A tyrosine on one of the target's helices marks this site, with leucines and a methionine nearby and lysines and arginines around the rim. The target is a P27 family phage terminase small subunit from Burkholderiales, possibly just one domain of it, and the binder is a nanobody. All structures and binding outcomes here are computed, and none has been measured.

Target sequence: MKKSDPRPPAHLSAAAKKLWAKLLDDYALDDAAGQLLLQSACEAYDRLQEARRVLDKEGAVVKDRWGQAKPHPAAGIERDARSQMHSALRLMKLAPGDLGGD

Starting nanobody: DVQLVESGGGVVQPGGSLRLSCVASGYTYGIISMGWYRQAPGKEREKVAHIIFDVLTNYADSAKGRFTISRDESKNTVYLQMNSLRPEDTAAYYCRADDLERDPDYWGQGTLVTVSS

Numbering runs sequentially along each chain, not by an antibody scheme, so that tyrosine is target Y45. Every substitution is in the binder, and each mutant is compared with the template, the best design so far.

What do I52D and V55S do in CDR2, where I52 rests against target K22 and L23, and V55 against target H86, L89 and R90?

Result: The calculation disfavors the mutant, so the starting design remains the template. No reliable pose emerges. Putting polar groups against two leucines may be the cost, though the substitutions cannot be separated.

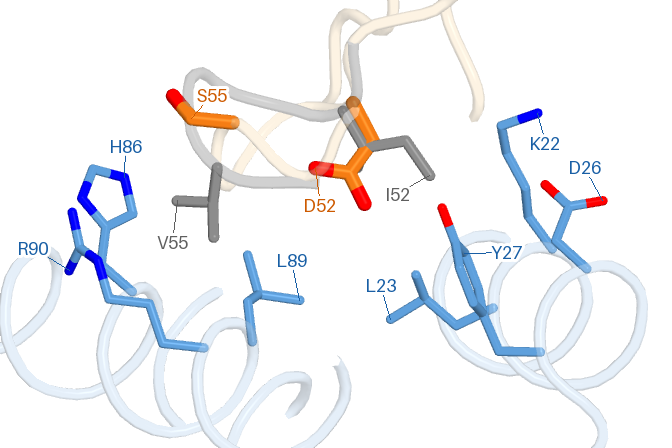
I52D and V55S laid onto the earlier pose near target K22, L23, H86, L89 and R90, with old side chains gray, new ones orange and target residues blue. Here and below, any dashes link polar atoms that lie close in one sampled model; the discussion ignores those that don't recur across predictions.

How about I32E and F53R? In CDR1, I32 touches target K22, while CDR2's F53 sits among target L19, Y45, M85 and L89.

Result: Predicted affinity is about the same, and the template stays. E32 forms a salt bridge with target R52. R53 hydrogen-bonds to target H86 and still meets M85 and L89, but approaches the like charges of R52 and R82. New polar contacts, here and elsewhere, may offset that repulsion.

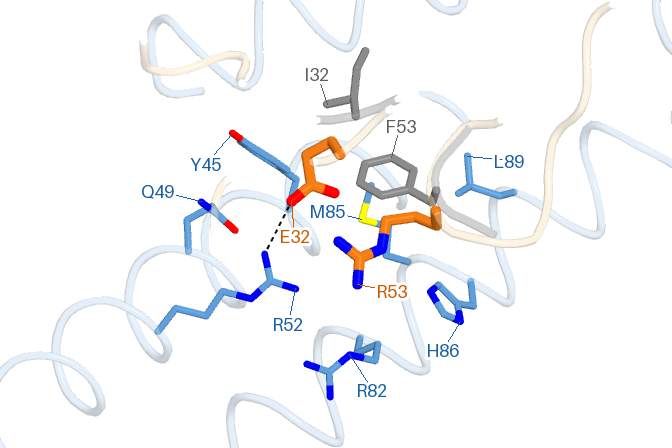
F53R and I32E with target Y45, R52, R82, M85, H86 and L89.

What if H50S, at a position with no steady contact, accompanies V55N, at the valine against target H86, L89 and R90?

Result: This mutant is expected to be a weaker binder and is dropped. Again the model finds no dependable pose. Both mutants with a polar residue at 55 share this outcome, hinting that the position prefers a nonpolar side chain.

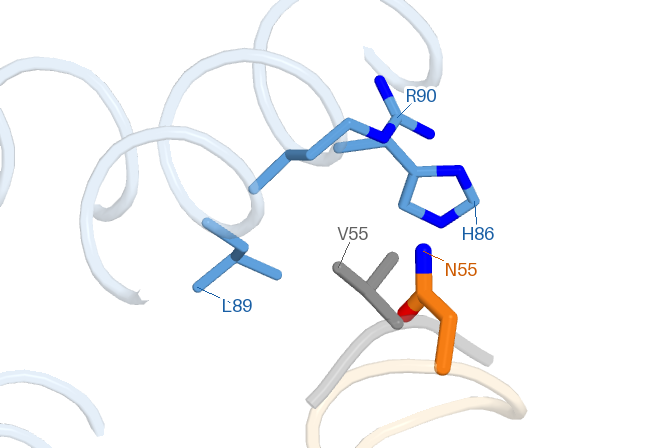
V55N beside target H86, L89 and R90.

How do N58K and L100F fare? N58 has no regular partner, while CDR3's L100 touches target A15, K18, L19 and Y45, and its backbone hydrogen-bonds to K18.

Result: Predicted affinity rises sharply, and this mutant becomes the template. The pose shifts. F100 keeps the backbone bond and lies against target K18, L19, K22 and Y45, while K58 reaches target D26. A broad ring probably suits the leucine and the hydrocarbon stems of the lysines, although either substitution could contribute.

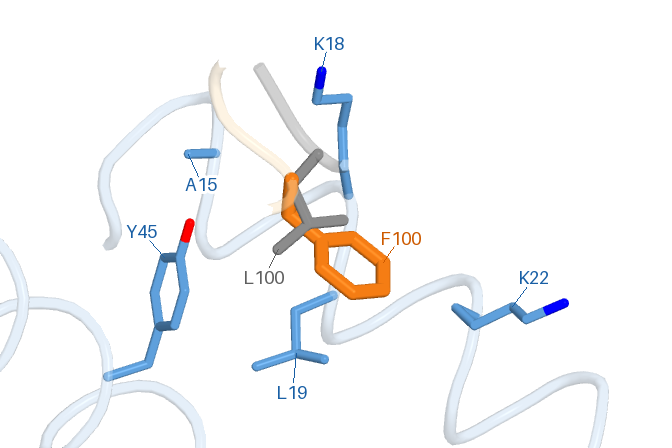
L100F among target A15, K18, L19, K22 and Y45.

What follows from I52V and L56A? In this template I52 touches target L89, and L56 nestles among target Y27, L89, M92 and K93.

Result: The mutant is strongly disfavored by the calculation and is set aside. V52 still reaches target L89, but A56 retains only target Y27, and several hydrogen bonds disappear elsewhere. Alanine seems too short to fill the leucine's place.

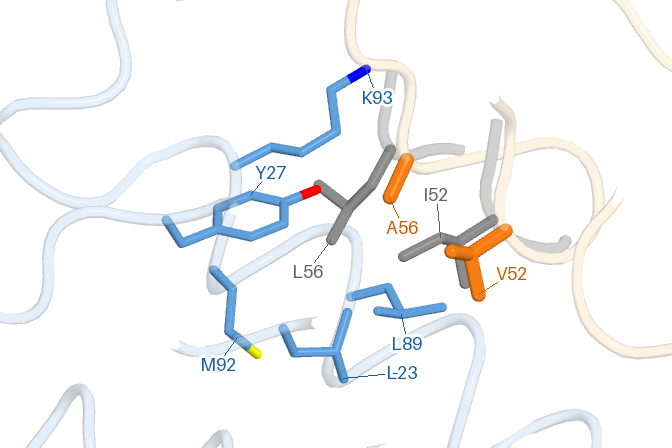
L56A and I52V with target L23, Y27, L89, M92 and K93.

What about I32V and D54S, given that I32 now lies on target Y45 and M85 and D54 hydrogen-bonds to target H86?

Result: The calculation favors this mutant, which takes over as the template. V32 stays on target Y45, and S54 only grazes H86. Binder F53 regains target Y45, and binder H50 and I52 settle against target K22. Smaller side chains may let their neighbors seat better.

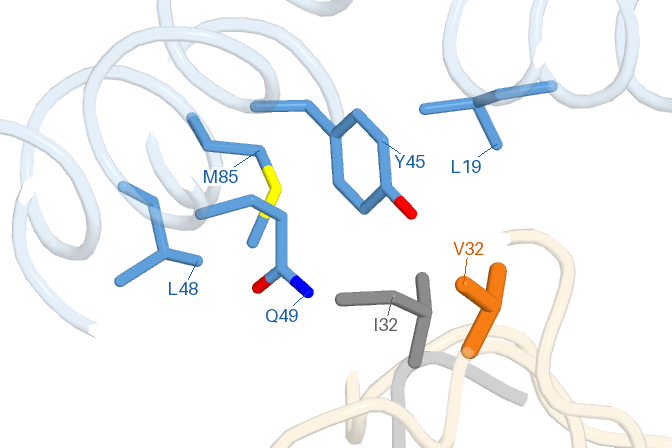
I32V near target L19, Y45, Q49 and M85.

What happens with S54G and F100K? S54 skims target H86, and F100 covers target A15, K18, L19 and K22.

Result: Predicted affinity falls steeply, so the template stands. G54 has no steady contact, K100 only brushes the ring's former partners, and binder E73 loses its salt bridge to target R82. A positive charge between target K18 and K22 is a likely liability.

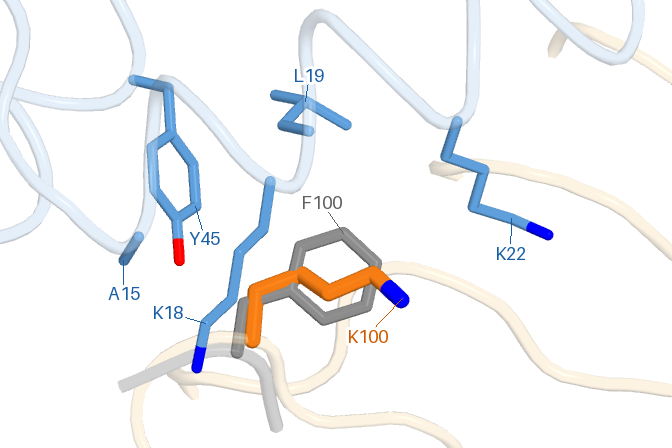
F100K with target A15, K18, L19, K22 and Y45.

How does the interface take Y59R and D103V? Y59 has no steady target contact, whereas D103 forms a salt bridge with target K18.

Result: A weaker binder is expected, and the mutant is not kept. R59 pairs with target D102, but V103 touches nothing consistently, and binder K58 loses its salt bridge to target D26. The new pair, at the probably mobile end of the target chain, may be poor compensation.

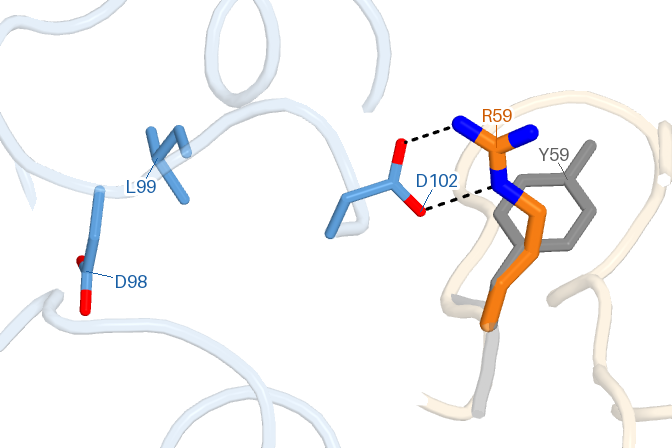
Y59R near target D98, L99 and D102.

What comes of V55I and T57A? V55 lies against target H86, L89 and R90, and the backbone of T57 hydrogen-bonds to target Y27.

Result: The calculation sees little difference, leaving the template in place. I55 keeps the valine's partners and makes a backbone hydrogen bond to target K93, while A57 has only a faint contact with target Y27. Position 55 apparently tolerates another branched, nonpolar residue.

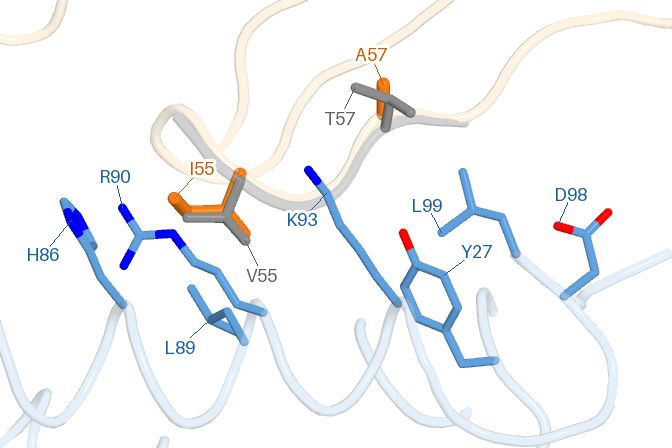
V55I and T57A with target Y27, H86, L89, R90 and K93.

And Y29I with L56F? CDR1's Y29 leans on target R52, and L56 sits among target Y27, L89, M92 and K93.

Result: This mutant is expected to be a much weaker binder and is discarded. I29 touches target R52 and R53, with a backbone bond to Q49, but binder Y27 lets go of target D56. F56 picks up target L23 while losing L89 and K93, suggesting that the rigid ring fits differently from leucine.

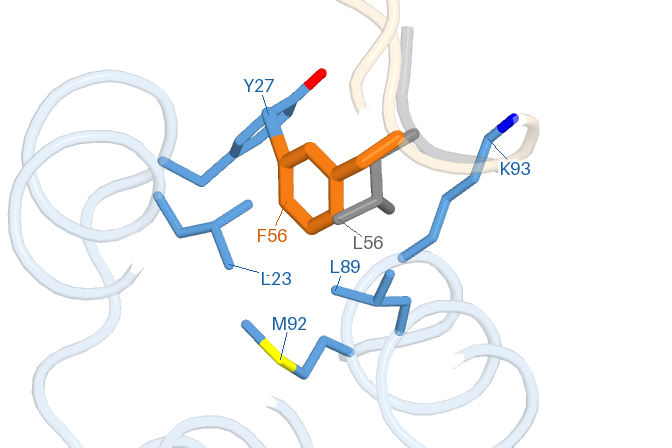
L56F among target L23, Y27, L89, M92 and K93.

What is the effect of Y29G and Y59I, replacing one tyrosine that rests on target R52 and another with no regular contact?

Result: Predicted affinity falls, and the template is unchanged. G29 offers target R52 only a backbone hydrogen bond, and I59 remains out of contact. Binder Y27 and E101 also engage that arginine, but these bonds may not replace an aromatic ring lying against it.

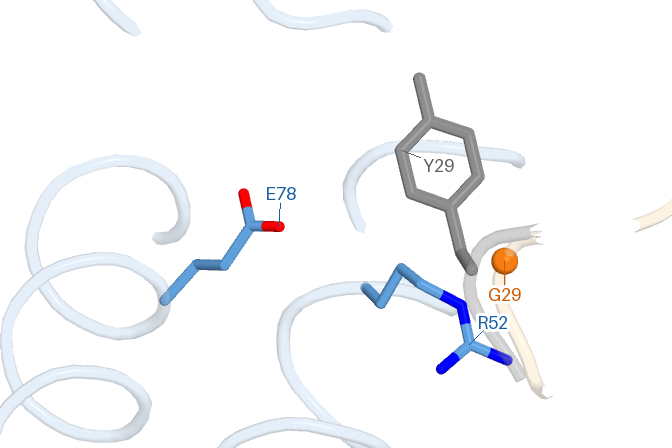
Y29G with target R52 and E78.

Where do Y29P and I52V lead, with Y29 on target R52 and I52 on target K22?

Result: The mutant is disfavored by the calculation and left behind. P29 still touches target R52, and V52 moves to target L23. The contacts explain little here, though proline offers less surface than tyrosine and constrains the loop.

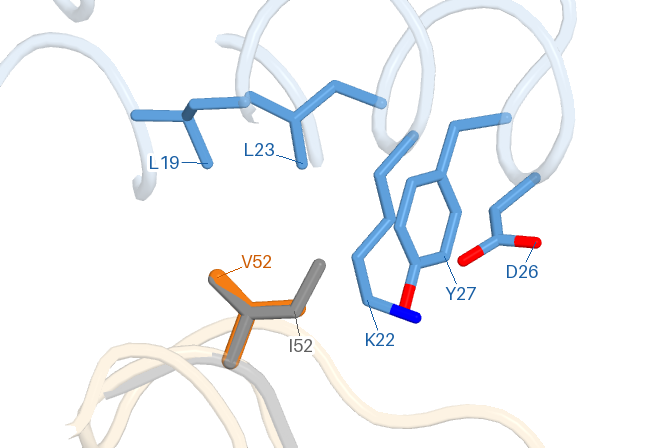
I52V near target L19, K22, L23, D26 and Y27.

What do F53Q and S54N change? F53 contacts target Y45, M85 and L89, while S54 scarcely meets H86.

Result: The expected binding is weaker, so the template holds. Q53 keeps target M85 and L89 and hydrogen-bonds to the backbone of H86, but loses Y45. N54 stays at the margin. An amide probably covers this nonpolar patch less well than a ring.

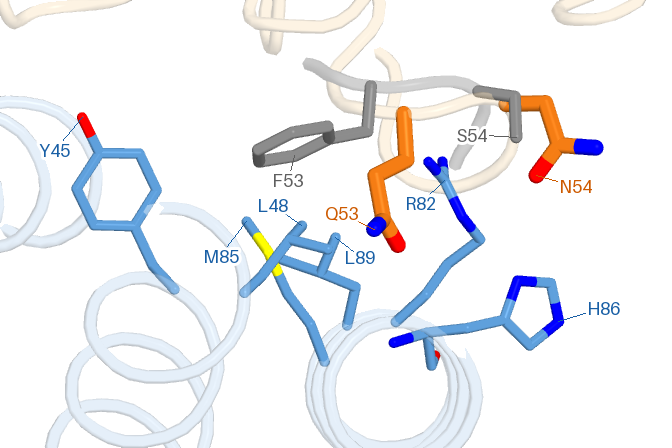
F53Q and S54N with target Y45, R82, M85, H86 and L89.

How do Y59F and F100L compare with the template, where Y59 has no steady partner and F100 spans target A15, K18, L19 and K22?

Result: Predicted affinity drops, and neither substitution is retained. L100 keeps target K18 and L19 but misses A15 and K22, consistent with the ring mattering. Still, F59 cannot be cleared just because it makes no contact, since all three mutants altered at 59 are disfavored.

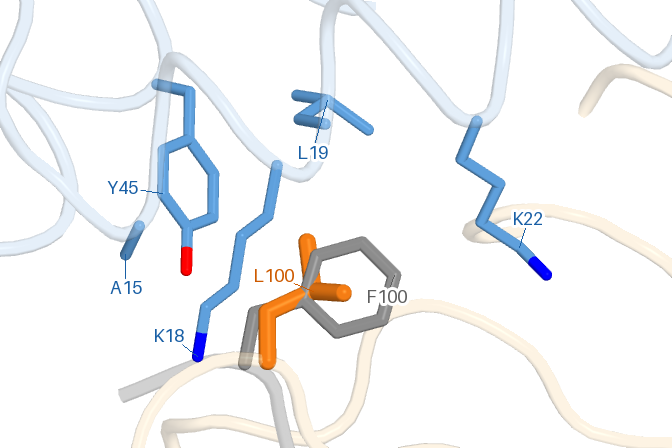
F100L beside target A15, K18, L19, K22 and Y45.

What about L56G and K58T? L56 contacts target Y27, L89, M92 and K93, and K58 forms a salt bridge with target D26.

Result: The calculation strongly disfavors the pair, and the template stays. G56 just grazes target Y27, T58 hardly reaches D26, and binder T57 loses its backbone bond to target Y27. As with alanine, vacating the leucine's space is a plausible cause.

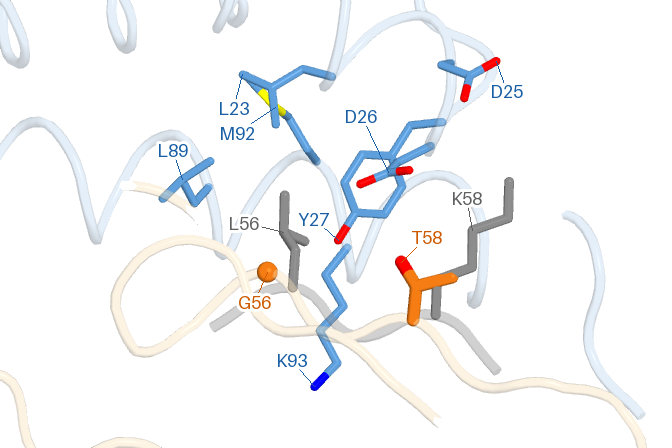
L56G and K58T with target D26, Y27, L89, M92 and K93.

What do F53Y and L56F bring, when F53 lies on target Y45, M85 and L89, and L56 on target Y27, L89, M92 and K93?

Result: The mutant is expected to bind more weakly and goes no further. Y53 keeps target Y45 and M85, while F56 meets target L23, D26, Y27 and K93. Neither touches target L89, suggesting that extra bulk displaces both from their shared partner.

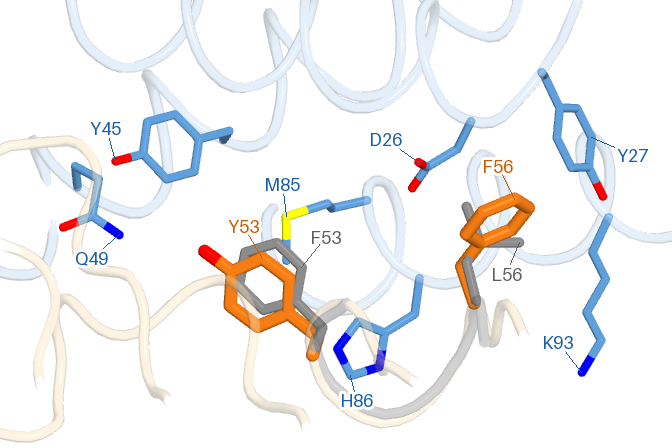
L56F and F53Y with target D26, Y27, Y45, M85 and K93.

What happens with S33V in CDR1 and P104V in CDR3, where neither original residue has a steady target contact?

Result: A stronger binder is expected, and this mutant becomes the template. V33 now rests on target K22, while V104 stays out of contact. Binder Y29 gains backbone bonds to target Q49 and R52, though F100 loses its own to K18. Covering the lysine's stem may help, but an indirect effect of removing the proline is also possible.

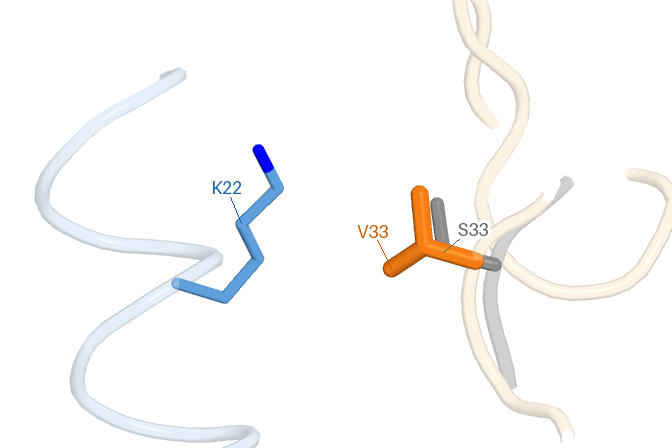
S33V beside target K22.

How do F53L and D103L perform? F53 here touches target L19, Y45, M85 and L89, and D103 pairs with target K18.

Result: Predicted affinity falls a long way, and the template is retained. L53 contacts target M85, H86 and L89 but no longer L19 or Y45. L103 touches target K18 without answering its charge. Lost reach and a lost salt bridge may both contribute.

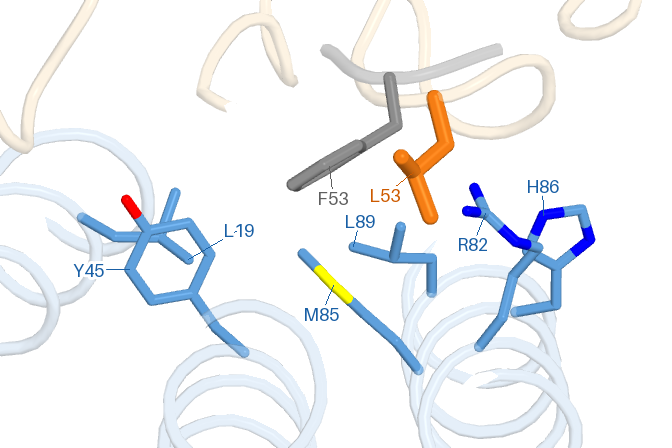
F53L among target L19, Y45, M85, H86 and L89.

What do T57V and K58N do, given T57's backbone bond to target Y27 and K58's salt bridge with target D26?

Result: Predicted affinity is essentially level, so the template stays. V57 only skims target Y27, and N58 has no steady contact. That salt bridge thus looks dispensable here, which points toward F100 for the earlier gain and G56 for the earlier loss, without proving either.

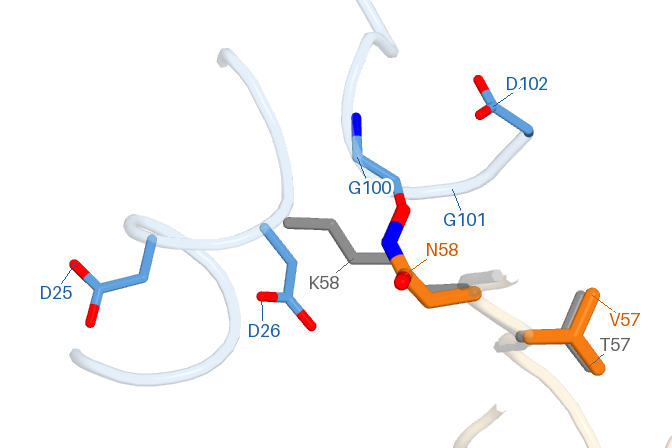
K58N and T57V near target D25, D26 and D102.

The best design overall carries I32V, S33V, D54S, N58K, L100F and P104V. The calculation favors it by a wide margin over the start, and its interface is predicted with confidence.

Final nanobody: DVQLVESGGGVVQPGGSLRLSCVASGYTYGIVVMGWYRQAPGKEREKVAHIIFSVLTKYADSAKGRFTISRDESKNTVYLQMNSLRPEDTAAYYCRADDFERDVDYWGQGTLVTVSS

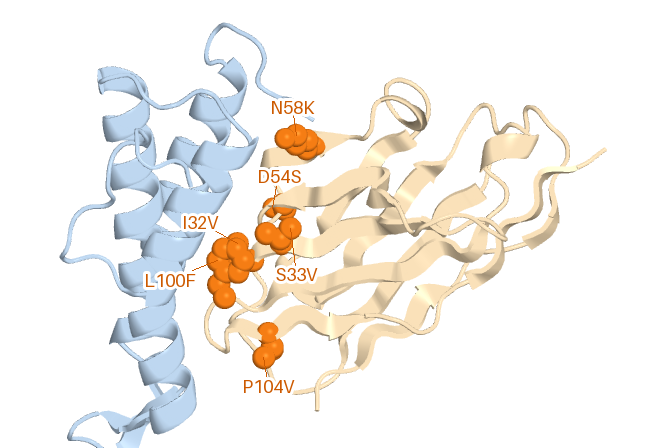
The whole final complex, with the target pale blue, the binder pale orange and side chains that differ from the start as orange spheres.

The predictions favor a closely fitted nonpolar center, with the caveat that every substitution came paired with another. Binder position 56 does best with leucine among target Y27, L89, M92 and K93, as both smaller and aromatic replacements appear only in disfavored mutants. Position 53 favors phenylalanine across target L19, Y45, M85 and L89, although arginine breaks even alongside I32E. Position 55 accepts valine or isoleucine, and position 100 favors phenylalanine against target K18, L19 and K22.

Around that center, the calculation prefers binder Y29 on target R52, V32 on target Y45, and V33 and I52 on target K22, with a small serine at 54. Acidic binder residues suit the basic rim: D103 meets target K18, E73 meets target R82, and E101 meets target R53. Positions 57 and 58 look more forgiving, while Y59 seems worth keeping for reasons the contacts do not reveal. The changes to avoid, on these predictions, are polar residues at 55, lysine at 100, shrinking 29, 52 or 56, and removing the charge at 103.